Designing a minibinder against ALG13

The target was the UDP-N-acetylglucosamine transferase subunit ALG13.

Target sequence: MRVFVTVGTTSFDQLIQTVTKDKCIEVLRKKGFSEMVLQIGRGCEPSFSSHANMKLSWFRLKDCIKEEFQQADLVISHAGAGSCLEALSENKPLLIVTNDTLMGNHQTELADKLHTEECAYQSTVINLIQVLDTAHFESLKKFPSGQPSLFANYLDSLMDVG

Starting binder sequence: GKTFEKVFKEAVKEYPDKFKNLGAYASDEAYDEALDIALEKVKEELGISEEKIKEKKKELTLGIYLFLFELMKEENKQ

Computed backbone of the complex, before any changes:
């Protein structure tokens, strides 16, 4: 299985450093992951010296990111709206990692809502390895991909339209 | 009566630059701007009060993002 770790076009070096630690790789291996692809954006190049049990690769940007989401069995994402929505629209298990230094930002609100709706797991960088170890990604809710009318119908019902 | 689907499809035609660029790489600012336009259309075209929007803000925001993202994926396949 493959895990795709993305920070989009930004930098989140603490996330990249945490997922490449031996302890994190051990947890992911136990869950059946054998490959990790890292989108590091503008971050520092990762250093890996002891990862014989995980095939690691990284890139900054690609013209077509959709394939990375399609090939992933798990997406670990920064709290950017675009990355999170792409993972959900491809019906991929999602873990959203928030930056511990920010309070009340818009990214945290989206992550909180997706977690409350059981569509994603949410973690800080500090708690990430524990959340990965205990998560049941198979229990996350799936979205009806390619059916925008179902979301429109939900909105109509939510707001008593029609 | 108008529906969310009809109102938002018309909004995409009216503001193509604000919606056509939504995707995995779009900034949070781009999503925020699209949301603001969508909420103004909800008030104008569907007659939904600001109070009801505030009451349901989180569910409405998530639903709008999901709808717009899926709609733009279909249109960008053209």
């Amino acid at each position: 299985m493959r895990v795709f770790v993305t920070v989009g076009t930004t930098s989140f070096d603490q996330l990249i450093q945490t997922v490449t630690k031996d302890k994190c790789i051990e947890v992911l291996r136990k869950k059946g992951f054998s490959e990790m692809v890292l989108q590091i954006g503008r971050g520092c190049e990762p250093s890996f010296s002891s990862h014989a049990n995980m095939k690691l690769s990284w890139f900054r940007l690609k013209d077509c990111i959709k394939e990375e989401f399609q090939q992933a069995d798990l997406v670990i994402s920064h709290a950017g709206a675009g990355s999170c929505l792409e993972a959900l629209s491809e019906n991929k298990p999602l873990l959203i990692v928030t930056n511990d230094t920010l309070m009340g930002n818009h990214q945290t609100e989206l992550a909180d809502k997706l977690h409350t709706e059981e569509c994603a797991y949410q973690s800080t960088v500090i708690n990430l390895i524990q959340v990965l170890d205990t998560a049941h990604f198979e229990s996350l809710k799936k979205f009806p991909s390619g059916q925008p009318s179902l979301f429109a119908n939900y909105l109509d019902s939510l707001m008593d339209v029609g | 009566g108008k529906t969310f689907e009809k109102v938002f499809k018309e909004a995409v035609k009216e503001y193509p630059d604000k919606f056509k660029n939504l995707g995995a790489y779009a900034s949070d600012e781009a999503y925020d701007e699209a949301l603001d336009i969508a909420l103004e259309k909800v008030k104008e075209e569907l007659g939904i009060s600001e109070e009801k929007i505030k009451e349901k803000k989180k569910e409405l925001t998530l639903g709008i993002y999901l709808f717009l993202f899926e709609l733009m994926k279909e249109e960008n396949k053209q």

The structures and outcomes described here were all predicted by computation, and none was measured.

The first candidate carried L62K in the binder's helix 4, where the leucine had rested against target K113 and L114. It was a poorer predicted binder than the starting design. The lysine still touched K113 but lost L114, probably because a charged side chain replaced a hydrophobic contact and sat beside another positive charge.

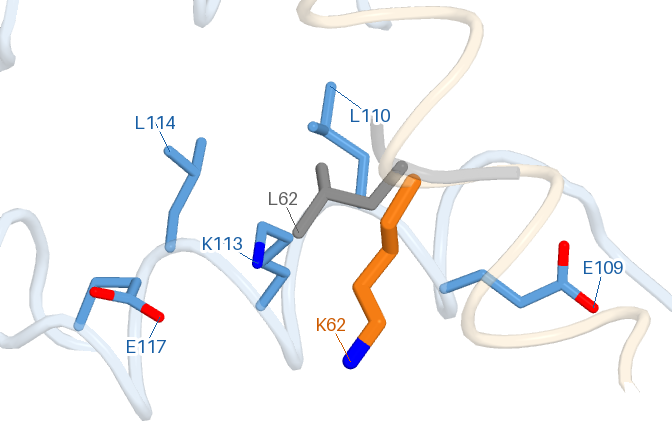
Binder substitution L62K, with the old side chain in gray, the new one in orange, and target residues including K113 and L114 in blue. The close-ups each come from a single predicted structure, whose polar contacts are dashed; only those that persist from model to model count as bonds in the text.

L62R replaced the same leucine, the neighbor of target K113 and L114, with arginine. This too gave a poorer predicted binder than the start. The arginine kept K113 and hydrogen-bonded to the backbone of target E109, but L114 was again lost. A new polar bond apparently could not make up for the leucine's nonpolar fit.

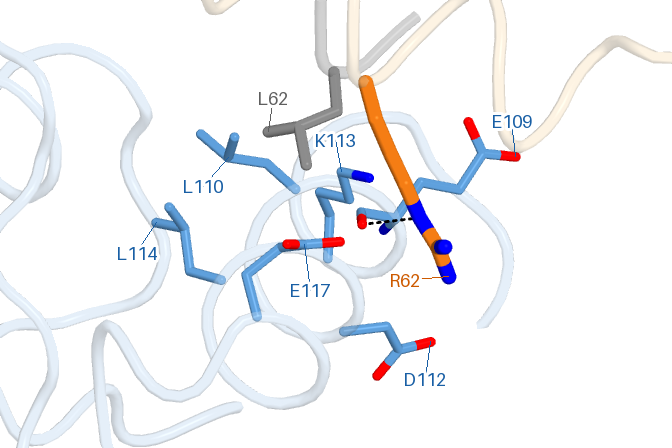
Binder substitution L62R near target E109, K113 and L114.

The next candidate combined F4I, Y31L and F67I. Binder F4 had lain against target L155, D156, M159 and V161, binder Y31 against target A81, G82 and L85, and binder F67 against target P148, F151 and A152. The result was a far poorer predicted binder than the start. Each smaller side chain covered less of the target: I4 lost V161, L31 kept only A81, and I67 kept only A152. The broad aromatic rings probably filled these surfaces better, although no single substitution could be blamed.

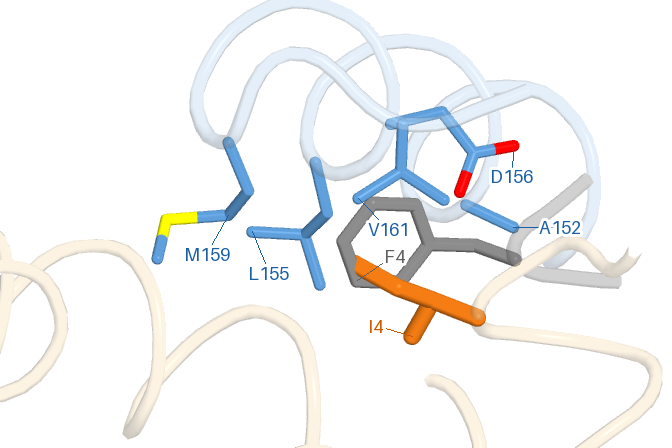
Binder substitution F4I among target L155, D156, M159 and V161.

D28L, L60V and L62N were tried together. Binder D28 had hydrogen-bonded to target Q107 and the backbone of A81, while binder L60 touched target M159 and binder L62 touched target K113 and L114. Compared with the start, this candidate was a much poorer predicted binder. It could not be placed reliably on the target, so its contacts were unknown. Removing hydrogen bonds and hydrophobic bulk at once may have left too little to position it.

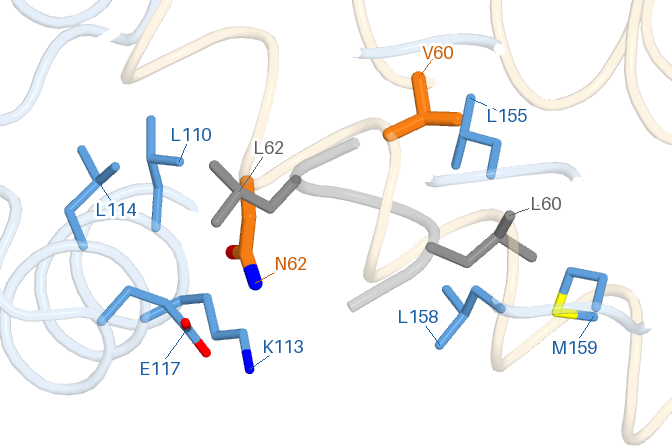
Binder substitutions L62N and L60V, laid onto the earlier design's pose, near target K113, L114 and M159.

Another candidate brought Y31F, L71K and K73Y. Binder Y31 had covered target A81, G82 and L85, and binder L71 only grazed target P148. Binder K73 had a hydrogen bond to target S89 and a salt bridge to E90, but lay near the like charge of target K66. The candidate was about as good a predicted binder as the start, which was retained. On the binder, F31 lost target L85, K71 still grazed P148, and Y73 exchanged the lysine's partners for a hydrogen bond to K66. Gains and losses may have cancelled.

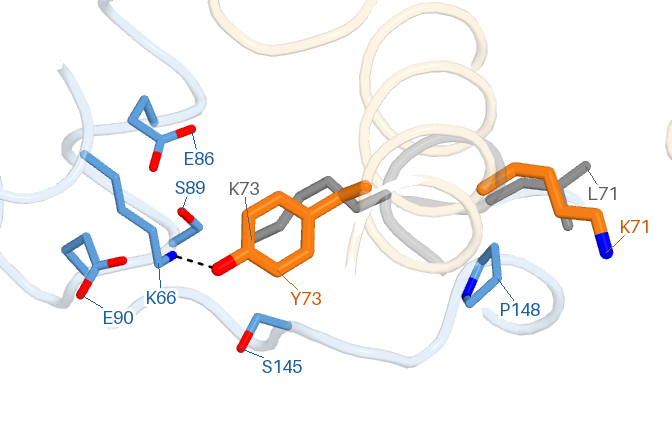
Binder substitutions K73Y and L71K with target K66, S89, E90 and P148.

G63Q, F67Y and E74K all fell in helix 4. The glycine had brushed target F151 and L155, the phenylalanine lay on target P148, F151 and A152, and the glutamate touched P148. A poorer predicted binder than the start resulted. The binder shifted: its Q63 met target Q147, its Y67 lost F151, its K74 had no lasting partner, and its F4 slipped off target M159 and V161. A side chain in the glycine's place may have forced the shift, but this was not tested alone.

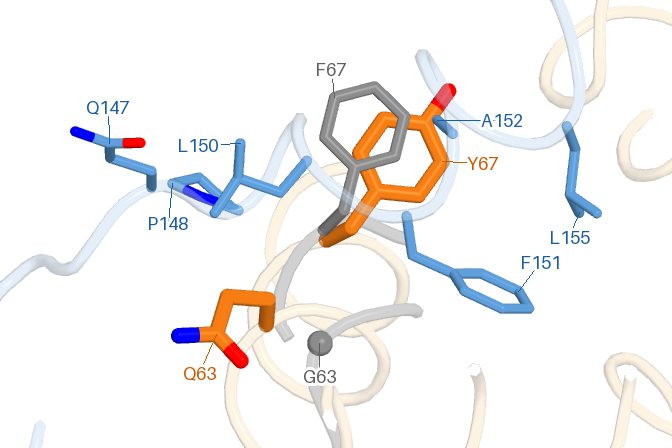
Binder substitutions F67Y and G63Q beside target Q147, P148, F151 and A152.

T3I changed a loop residue near the binder's N terminus that had only skimmed target D156 and V161. As a predicted binder it was comparable to the start, and it was not kept. The isoleucine lay against target D156, V161 and G162, and its backbone hydrogen-bonded to D156. Losses elsewhere, including the hydrogen bond from binder E5 to target S149, may have offset these gains.

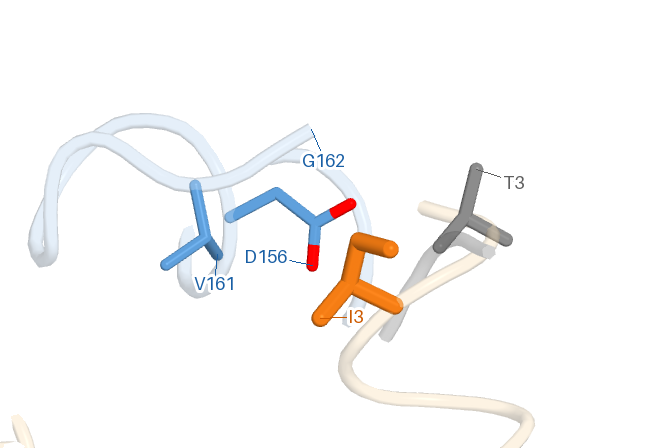
Binder substitution T3I with target D156, V161 and G162.

L60E put an acid in helix 4 where leucine had touched target M159. This made a poorer predicted binder than the start. The glutamate left M159, hydrogen-bonded to target Y154 and lay against Y154 and L158. Taking a charge out of water into such nonpolar surroundings probably cost more than the bond returned.

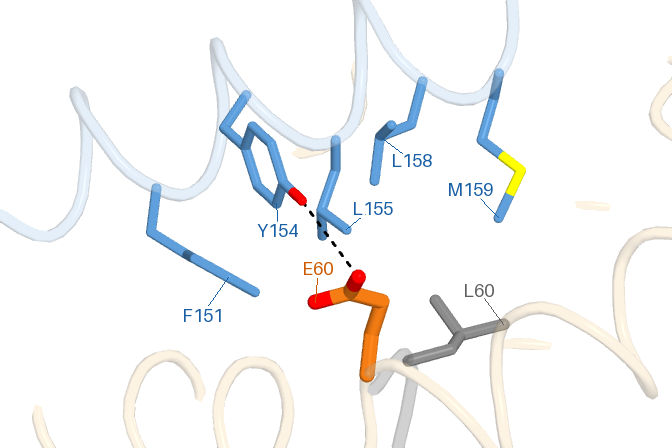
Binder substitution L60E near target Y154, L158 and M159.

F4Y, Y25H and K56M came next. Binder F4 had occupied the patch of target L155, D156, M159 and V161, and binder K56 touched M159. Binder Y25, in a loop, had contacted target T9, L61, K62 and I65 and hydrogen-bonded to Q39 and the K62 backbone. The combination was a far poorer predicted binder than the start. No trustworthy arrangement of the complex emerged, so contacts could not explain the result.

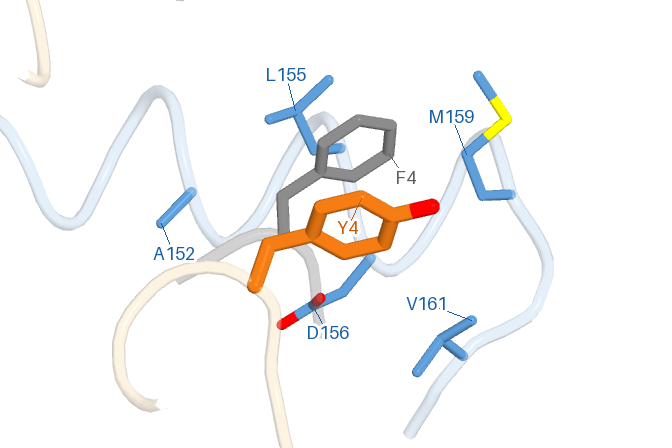
Binder substitution F4Y with target L155, D156, M159 and V161.

L60F exchanged the binder leucine next to target M159 for an aromatic ring. The candidate was a poorer predicted binder than the start. The phenylalanine kept M159 and added target L155, so the contacts did not explain the decline. Taken with L60E, it suggested that shape mattered here as well as hydrophobicity.

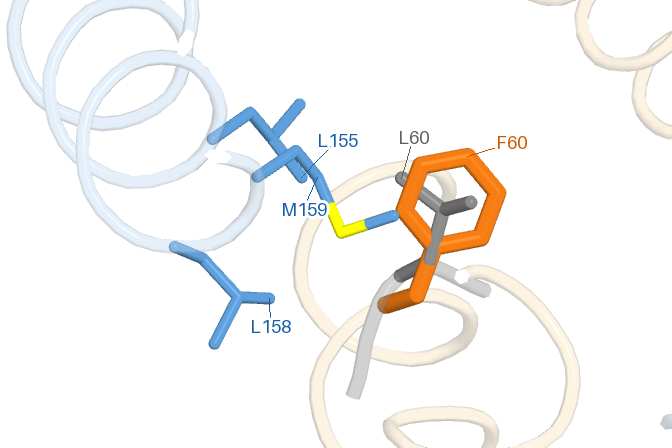
Binder substitution L60F beside target L155, L158 and M159.

L71E altered the helix 4 leucine that had only just reached target P148. It was neither a better nor a poorer predicted binder to any clear degree, and the start remained the best design so far. The glutamate made the same marginal contact. This position probably lay too near the rim for its chemistry to matter much, consistent with the earlier candidate containing L71K.

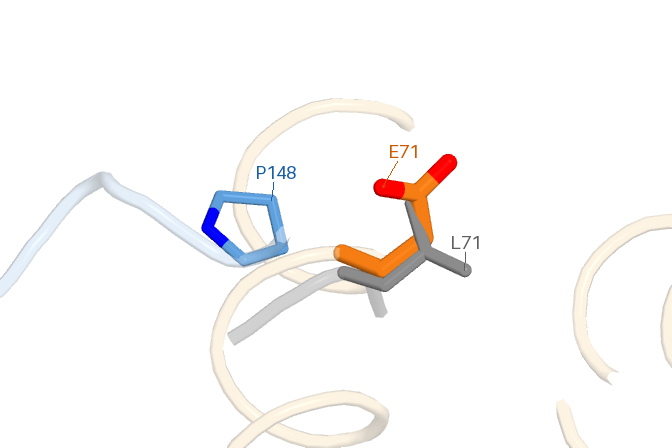
Binder substitution L71E near target P148.

F69H changed a helix 4 ring that had rested on target L85, E86 and S89. This candidate was a better predicted binder than the start and became the best design so far. The histidine stayed against L85 and E86 and hydrogen-bonded to both the side chain and the backbone of E86. Nearby, binder E70 gained a hydrogen bond to target S89. A ring able to donate hydrogen bonds probably suited this partly acidic surface better than a purely nonpolar one.

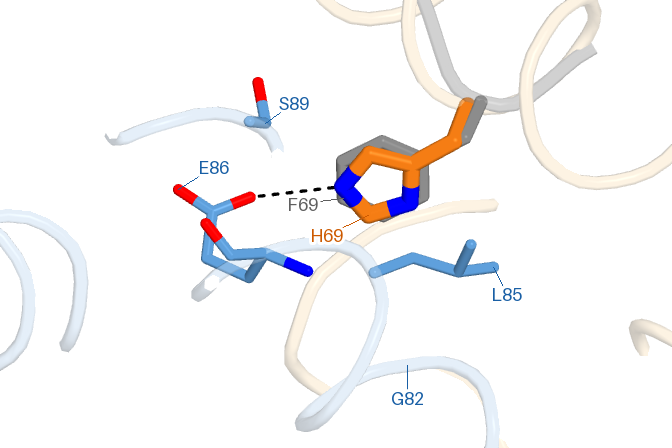
Binder substitution F69H with target L85, E86 and S89.

On the F69H design, T61V replaced a helix 4 threonine that had no consistent contact with the target. It proved a better predicted binder and was carried forward. The valine settled against target E109 and L110. Binder L35 also reached target H106, and binder D28 gained a hydrogen bond to target H78 while losing the one to A81. Valine is about threonine's size with a methyl in place of the hydroxyl, which likely let it sit comfortably against L110.

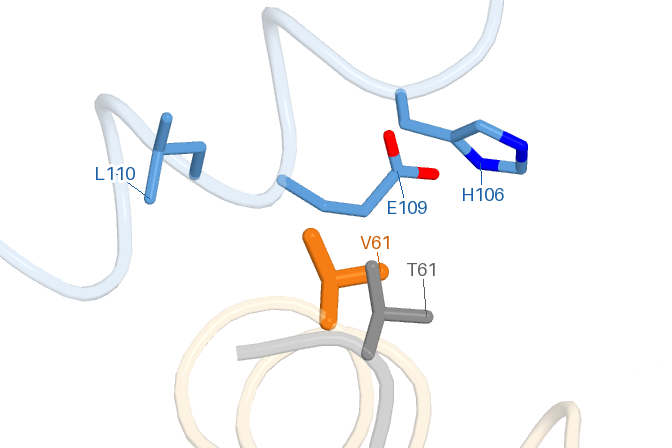
Binder substitution T61V near target H106, E109 and L110.

V42L enlarged a helix 3 residue with no regular partner on the target. It was a poorer predicted binder than the best design so far, which carried F69H and T61V. The leucine found no partner either, but binder D28 lost its hydrogen bond to target Q107, and binder K52 its salt bridge to target D160. The effect was presumably indirect, perhaps through the packing of the binder's own helices.

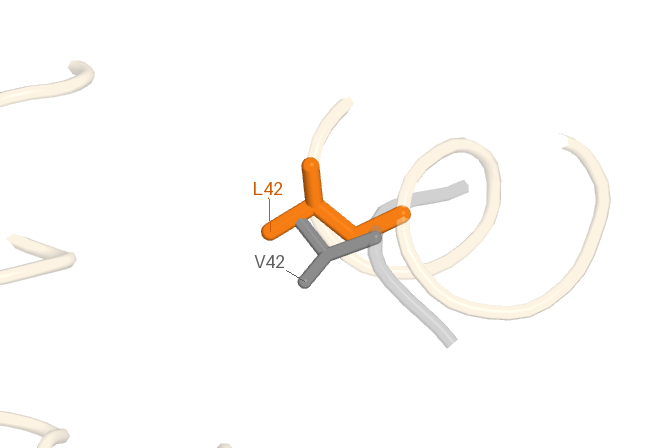
Binder substitution V42L, with no target residue close enough to draw.

E59D, L66A and F67Y were then made on the F69H and T61V design. Binder E59 had formed a salt bridge with target K113 and touched L158. Binder L66 had contacted target L85, F143 and F151, and binder F67 by now touched target P148 and A152. Together the substitutions gave a better predicted binder, and all were kept. The aspartate retained the salt bridge and added a hydrogen bond to target Y154, the alanine gave up L85, and the tyrosine kept the phenylalanine's partners. The Y154 bond was a plausible source of the gain, but no substitution was isolated. F67Y had also appeared in a poorer candidate, so its own effect stayed unclear.

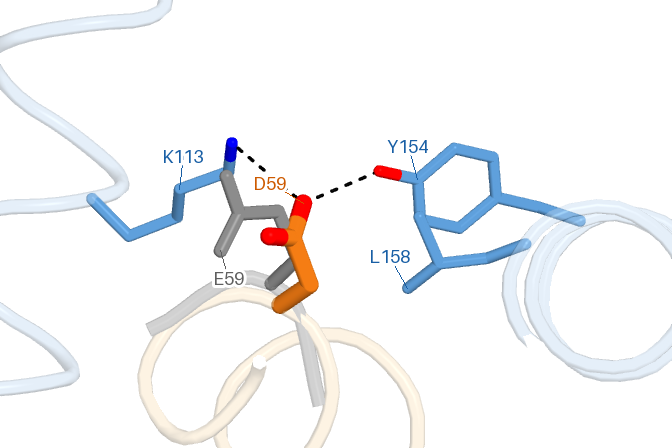
Binder substitution E59D with target K113, Y154 and L158.

E5Q, L35M and I48L were added to that design. Binder E5, in helix 1, had hydrogen-bonded to target S149 and touched A152. Binder L35, in helix 3, had met target H106, and binder I48, in a loop, target M159. The outcome was a poorer predicted binder than the best design so far. All three new side chains kept their neighbors, but the S149 bond disappeared, as did the links from binder E70 to target S89 and binder K73 to target E90. These polar losses may have caused the decline, though they could not be traced to one substitution.

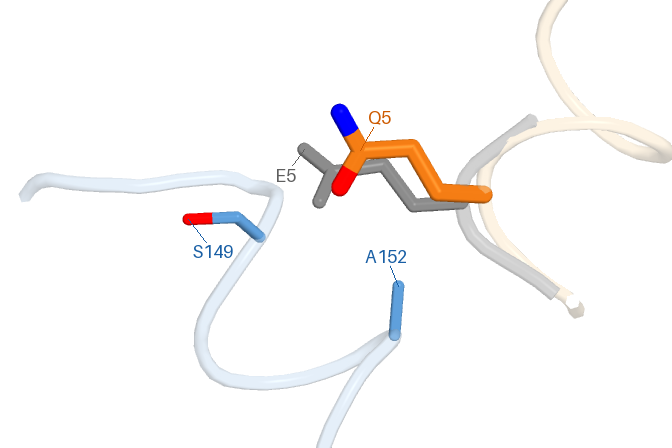
Binder substitution E5Q beside target S149 and A152.

The best design overall carried E59D, T61V, L66A, F67Y and F69H. It was a far better predicted binder than the start, and its interface was modelled with confidence.

Final binder sequence: GKTFEKVFKEAVKEYPDKFKNLGAYASDEAYDEALDIALEKVKEELGISEEKIKEKKKDLVLGIYAYLHELMKEENKQ

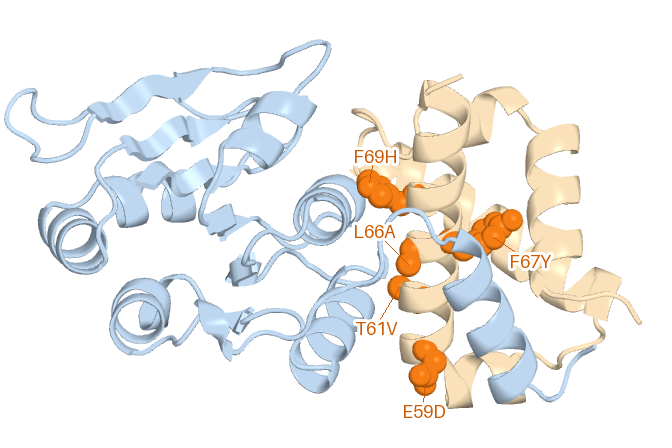
The whole final complex, with the target in pale blue, the binder in pale orange, and side chains that differ from the start as orange spheres.

The predictions favored an interface carried mainly by the binder's helix 4. They preferred nonpolar side chains at binder positions 61 and 62, with valine against target L110 and leucine against target K113 and L114, and a hydrogen-bonding histidine at binder position 69 facing target E86. Aspartate at binder position 59, linking target K113 and Y154, was favored as part of a set with binder A66 and Y67. Beyond that helix, the best design kept binder F4 on the patch around target L155 and M159, binder Y31 on target A81 and G82, and hydrogen bonds from binder E5 and D28, although these were only changed in combinations.

The predictions disfavored a positive charge at binder position 62, an acid or an aromatic ring at 60, a leucine at 42, and replacing the rings at 4, 31 and 67 together with aliphatic side chains. Substitutions at the binder's rim positions 3 and 71 made little predicted difference.